Q: How does a small helical binder cover a site where aromatic and aliphatic side chains lie among charged and polar groups, which need partners once water is displaced? The target is demethylmenaquinone methyltransferase from Acetatifactor.

Target sequence: MKKTDTVVELIKQEIENKKLLEIACGSGDFSLSAVQYAEEIYCIDIDENRLNEKIHNIEKIEFKKMDAAEMSFSDESFDIVVIYNGLYHIQNQYDKIISECKRVLKKEGCMFIIGTWKLDITLMTEMFQTKVKNLKDNYIVNIKAEDL

Starting binder: MKELTVKELSKAFDDFMDEVLEKLGGKFDIYNISDVASALQKILKKNPDILFKLMDAVQDVEDNNDEGEIVDKEKLEKIEELKEKLLKAVAKN

In silico complex, binder last:
């Protein structure tokens, strides 16, 4: 079982039949695992070179090369935004990226920030303190769009 | 070089980063979040390229393979080279 499959199982009830955006997606393997539950997924990264080729074969997933600080999506387009092991990559643009995430989320939507290794877990714990939940060594923050 | 599963690589990398952070902070408590955050910012400011390359290489292995799979030898060798480069850069402080 891939690590991304394990992580997705922890939040499957929240993502089932939802429209997802994964930012800083890297290889897109989180999206490949999540698509078994989600209705539709967009995954974005500024660099397409790491992208798993399988992404192009999945009808319910669309990759776009895009800067998360300046997204081309309309307001209130997504039910859920996810960043999986990408917090350290975005920290220099954190405020701008979070503002864009809030803009593209529906009012009732939420953001998941997920860390599975020490560097991301450490940053998440510093930033979100007791709001971080530890589920089988997967560290998860779930933030409502209204609280972003 | 000893073979590692993906899961074993993840653990070894966590232990390695503890070592790096300890060298940067001198007196270091992994449970003191402010100390860890400060140490990470020092790495990112002085040596962002090396740290990002190392983290990306480890994440590529974790994301593309099952946890029980043996890590490709060439990828493991590259990760070890990046670990050594990071330690050297940190020692120069």

A: It has to match both shape and polarity. All the structures and binding effects discussed here are computed predictions rather than measurements.

Q: What does F52->L do in the binder's third helix?

A: F52 rests against target Y88 and H89. The mutation is expected to help greatly. Leucine keeps both contacts, and binder E62 gains a hydrogen bond to target W117. The smaller side chain may let the helix settle better. This becomes the working design.

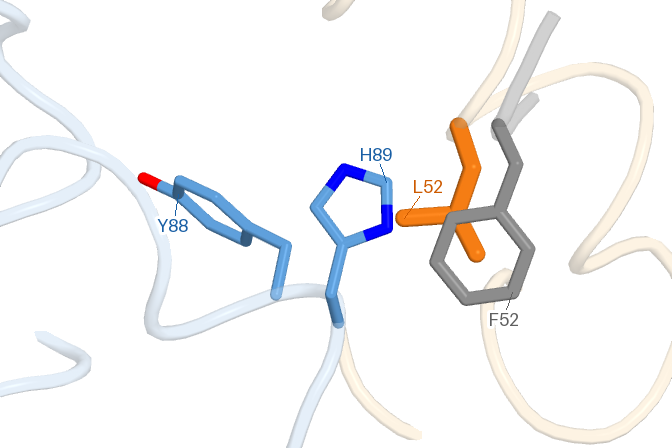
F52->L beside target Y88 and H89, with the old side chain gray, the new one orange and target residues blue. Throughout, dashed lines are the polar contacts of just the one model drawn; the description keeps to bonds found in a majority of the models.

Q: What about V36->L, E62->F and D66->Y?

A: V36 contacts target T122, E62 pairs with target K3 and hydrogen-bonds to W117, and loop residue D66 grazes target M1 and K2. Together these are expected to hurt badly. The new rings lie against target W117, M1 and K2, while L36 hardly reaches T122. Aromatic contact apparently cannot replace the glutamate's polar bonds.

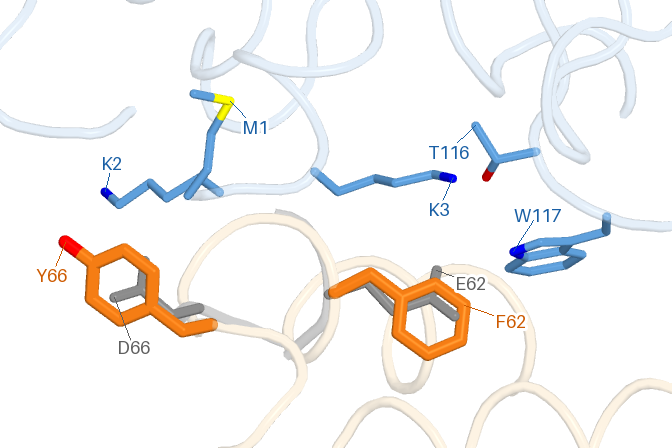
E62->F and D66->Y with target M1, K2, K3 and W117.

Q: And V36->L with D63->L?

A: V36 meets target T122, while D63, in helix 3, touches target T4 and hydrogen-bonds to Y84. The pair is expected to hurt severely. No reliable bound arrangement emerges, so losing that hydrogen bond is only a possible cause.

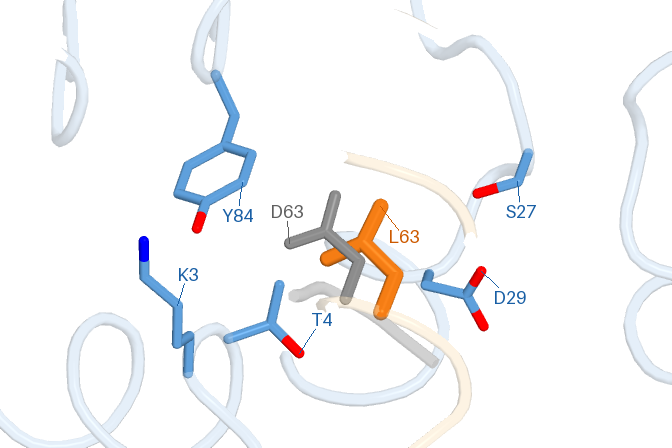
D63->L with target T4, D29 and Y84.

Q: How do D14->S, L52->M and N65->F fare?

A: D14, in helix 1, hydrogen-bonds to the target's K118 backbone. L52 contacts target Y88 and H89, and loop residue N65 brushes target K2. This design is expected to hurt. M52 and F65 keep those neighbours, but serine loses the bond, perhaps through shorter reach. Binder V58 and Q59 also leave target W117.

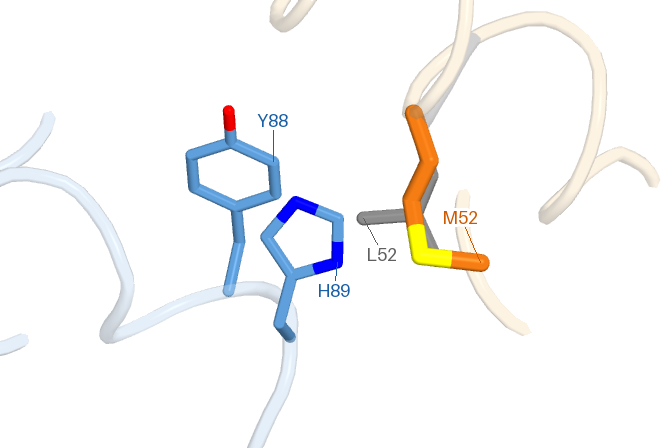
L52->M beside target Y88 and H89.

Q: Suppose L52->F comes with D60->E and E67->D?

A: L52 sits against target Y88 and H89, while D60 skims target R50 and E67 skims target M1 and K3. The combination is expected to hurt. F52 retains only Y88, E60 has no stable partner, and D67 grazes M1. That fits the earlier preference for leucine, though the other mutations may contribute.

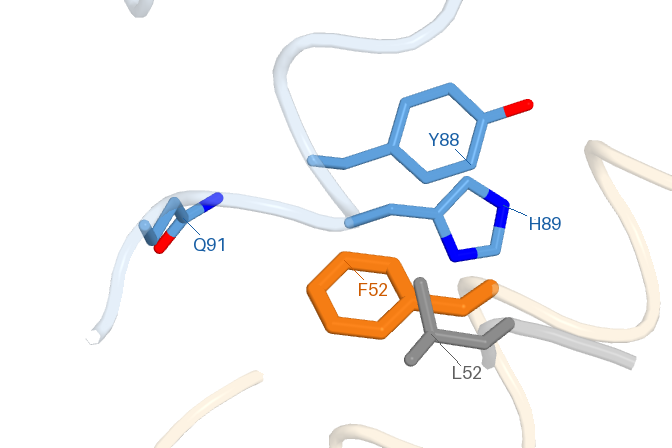
L52->F with target Y88, H89 and Q91.

Q: What happens with V20->A, S38->K and D63->N?

A: V20 in helix 1 and S38 in helix 2 have no lasting target contacts, while D63 engages target T4 and Y84. These mutations are expected to help, and all three enter the working design. A20 and K38 stay unengaged. N63 keeps the Y84 hydrogen bond and adds contact with target D29, to which binder N64 now hydrogen-bonds. Removing a negative charge near D29 is a plausible reason, although it is not isolated.

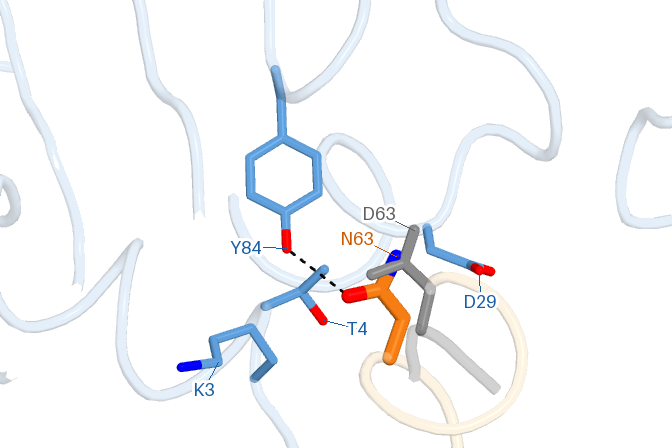
D63->N among target T4, D29 and Y84.

Q: What does D14->Y do alone?

A: D14 now touches target W117 as well as bonding to the K118 backbone. Tyrosine is expected to hurt considerably. It hydrogen-bonds to target T116 instead, and binder E62 loses its bond to W117. The bulky ring probably disturbs the arrangement around that tryptophan.

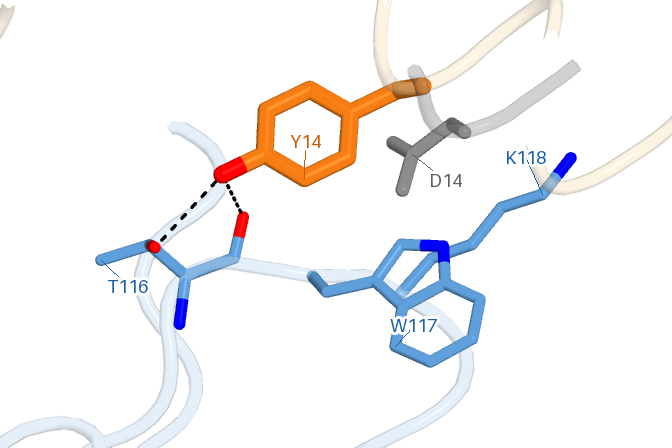
D14->Y beside target T116, W117 and K118.

Q: And L44->H, D56->E and E67->V?

A: L44, in helix 2, contacts target Q91. D56, in helix 3, forms a salt bridge with target R50 and a hydrogen bond with H89, and E67 grazes target M1. The set is expected to hurt greatly. H44 disengages, E56 touches both partners but bonds to neither, and V67 still grazes M1. The lost bonds and lost leucine contact may both matter.

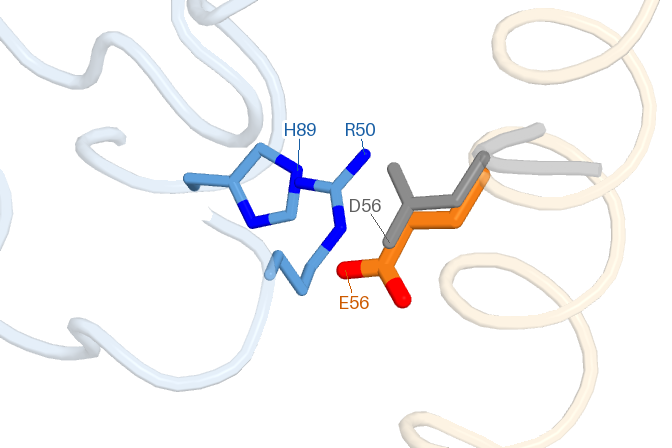
D56->E with target R50 and H89.

Q: What about D14->Q with Q41->K?

A: D14 lies against target W117 and K118, while Q41, in helix 2, has no regular partner. The pair is expected to help, and the working design takes both. Q14 preserves the W117 contact and the K118 backbone bond, and K41 gains a salt bridge with target E126. That bridge could explain the gain, but neither mutation appears alone.

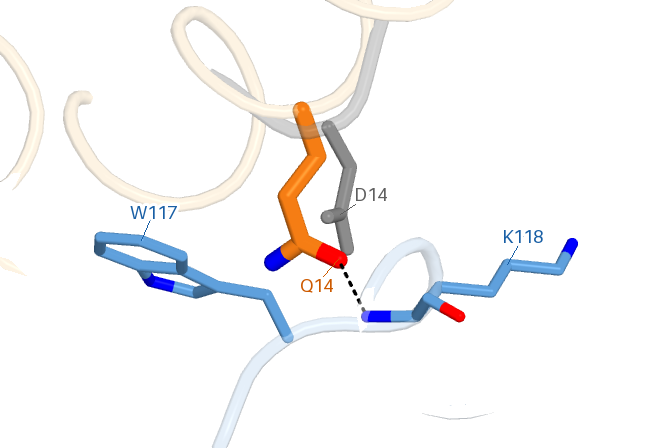
D14->Q beside target W117 and K118.

Q: How do D56->E, E62->A and N64->A compare with that?

A: D56 bonds to target R50 and H89, E62 to target W117 and the K3 backbone, and N64 to target D29. This design is expected to hurt substantially. Here E56 keeps its bonds, whereas both alanines lose those of their predecessors, so the trimmed side chains are the likelier cause.

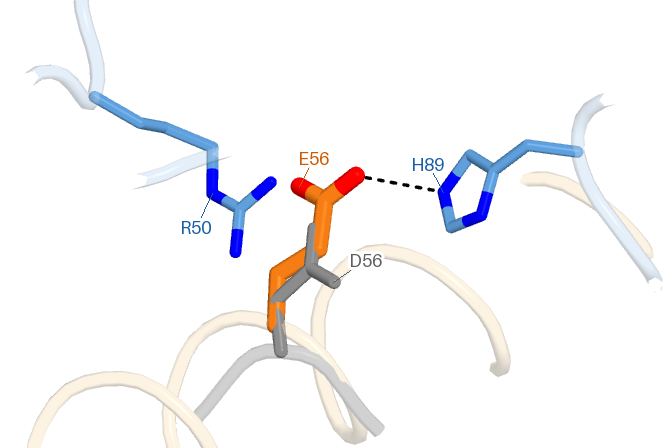
D56->E near target R50 and H89.

Q: What of D56->K, E62->Y and D66->E?

A: D56 pairs with target R50, E62 bonds to target W117, and D66 now bonds to the target's M1 backbone. These are expected to hurt severely, and the binder's placement becomes uncertain. Lysine could repel R50, but there are no dependable contacts to confirm it.

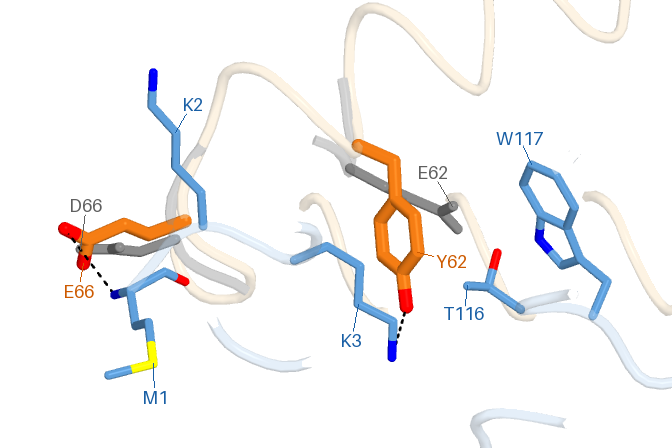
E62->Y and D66->E with target M1, K3 and W117.

Q: And Q14->N, L52->Y and Q59->E?

A: Q14 meets target W117 and K118, L52 meets target Y88 and H89, and Q59, in helix 3, meets target N85 and W117. The trio is expected to hurt a great deal. N14 and E59 keep their contacts, but Y52 loses H89 and binder N63 loses target Y84. A bulky ring or a partly buried new charge could be responsible.

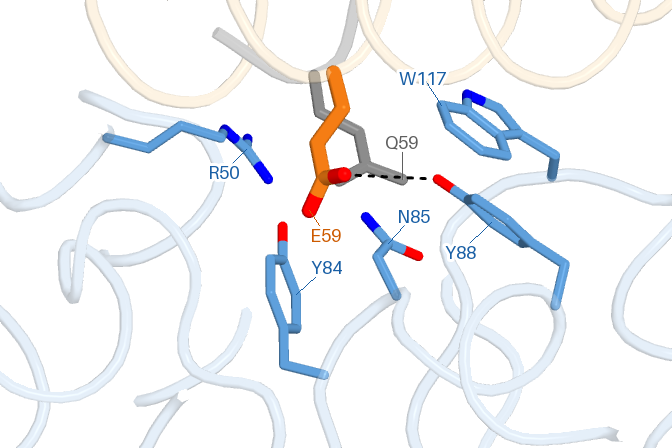
Q59->E among target Y84, N85, Y88 and W117.

Q: What follows from Q14->Y, I33->G and L40->A?

A: Q14 bonds to the target's K118 backbone. In helix 2, I33 covers target T122 and T125, and L40 covers target Y88 and L119. The mutations are expected to hurt markedly. Y14 bonds to target T116 instead, G33 offers only a backbone bond to T122, and A40 loses contact. Stripping away nonpolar surface probably adds to the tyrosine's cost.

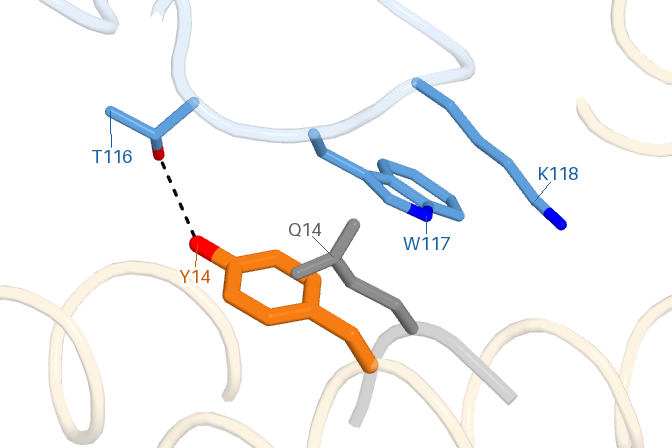
Q14->Y with target T116, W117 and K118.

Q: How about A37->T, Q59->K and E62->Q?

A: A37, in helix 2, lightly touches target T122 and E126. Q59 rests on target N85 and W117, and E62 hydrogen-bonds to that tryptophan. This combination is expected to hurt heavily. T37 makes fuller contact, and K59 bonds to N85 and pairs with target D120, yet K59 and Q62 both leave W117. The new contacts seem not to repay that loss.

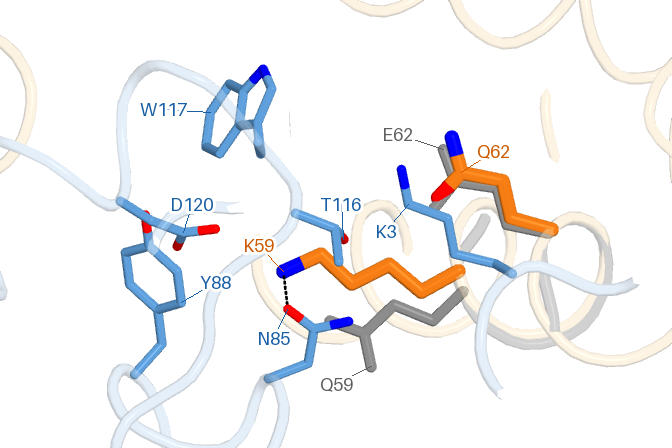
E62->Q and Q59->K with target K3, N85, W117 and D120.

Q: What do E62->K, N63->I and D66->F do?

A: The original residues hydrogen-bond to target W117, Y84 and M1, respectively. Replacing them is expected to hurt drastically. No trustworthy bound structure results, so the cause is uncertain, but none of the new side chains can accept a hydrogen bond.

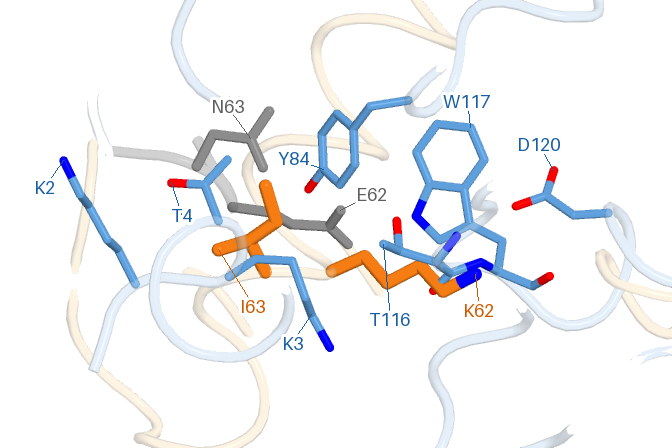
N63->I and E62->K, laid onto the working design's pose, with target K3, T4, Y84 and W117.

Q: And Q14->Y, L44->H and Q59->D?

A: Q14 engages target W117 and K118, L44 touches target Y88 and Q91, and Q59 touches target N85 and W117. The design is expected to hurt strongly. Y14 bonds to the target's T116 backbone and D59 to N85, but H44 makes only glancing contact and binder E62 leaves W117. Disruption around the tryptophan again looks likely.

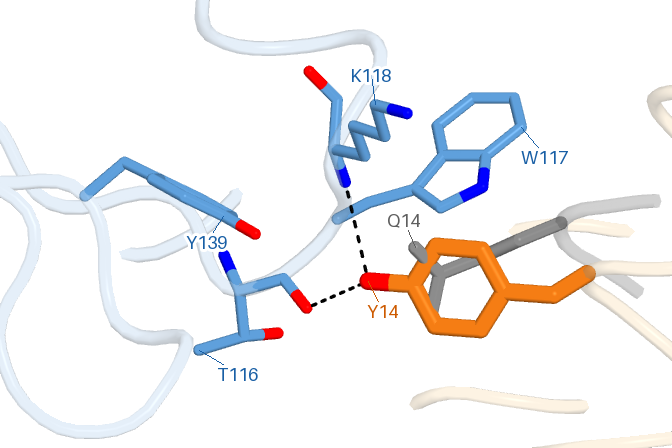
Q14->Y among target T116, W117, K118 and Y139.

Q: What about S10->A by itself?

A: S10, in helix 1, just brushes target W117. Alanine is expected to hurt. It has no persistent contact, and binder E62 no longer packs against W117. The hydroxyl may help organize this corner, though the contacts explain little.

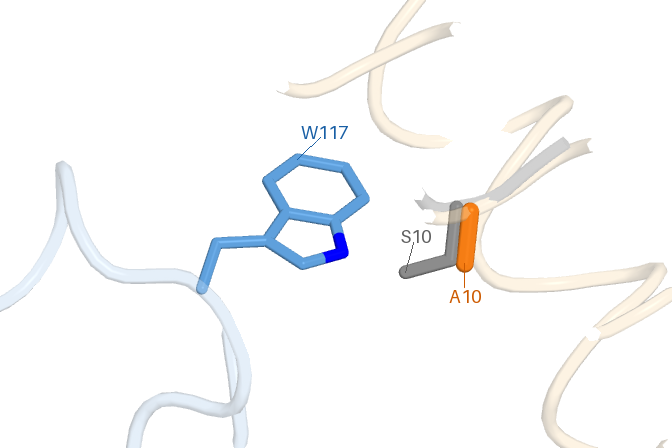
S10->A near target W117.

Q: What happens with L40->I and L52->I?

A: L40 contacts target Y88 and L119, and L52 contacts target Y88 and H89. These swaps are expected to hurt greatly. I40 trades Y88 for target T122 and L123, and I52 loses H89. Isoleucine is the same size as leucine but branches nearer the backbone, so shape is the probable cause.

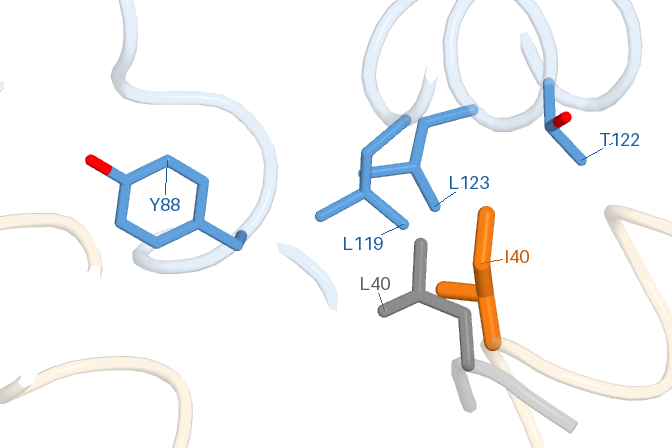
L40->I with target Y88, L119, T122 and L123.

Q: Which design is best overall?

A: It is the working design carrying F52->L, V20->A, S38->K, D63->N, D14->Q and Q41->K. Relative to the start, these together are expected to help greatly.

Final binder: MKELTVKELSKAFQDFMDEALEKLGGKFDIYNISDVAKALKKILKKNPDILLKLMDAVQDVENNNDEGEIVDKEKLEKIEELKEKLLKAVAKN

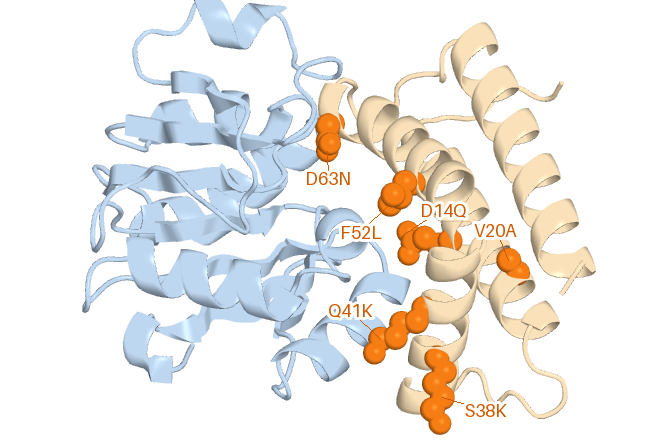
The final complex, with the target pale blue, the binder pale orange and side chains that differ from the start as orange spheres.

Q: What does this target want from a binder?

A: The predictions favor a closely fitted nonpolar centre. Binder L40, L44 and L52 gather around target Y88, binder F13, M55 and V58 around target W117, and binder M17, I33 and V36 along the target helix bearing L119 and T122. Only the preference for leucine over phenylalanine at 52 is isolated, and several of these positions are never varied.

Around that centre, they favor matched polar groups on the binder: Q14 for the target's K118 backbone, K41 for target E126, D56 for target R50 and H89, E62 for target W117, and neutral N63 and N64 near target Y84 and D29. Serine is also preferred to alanine at 10.

They disfavor tyrosine at binder position 14 and, on the less direct evidence of combined mutations, replacing E62, making 63 nonpolar, putting a charge at 59, or exchanging the central leucines for other shapes. New contacts do not appear to compensate for loosening those around target W117.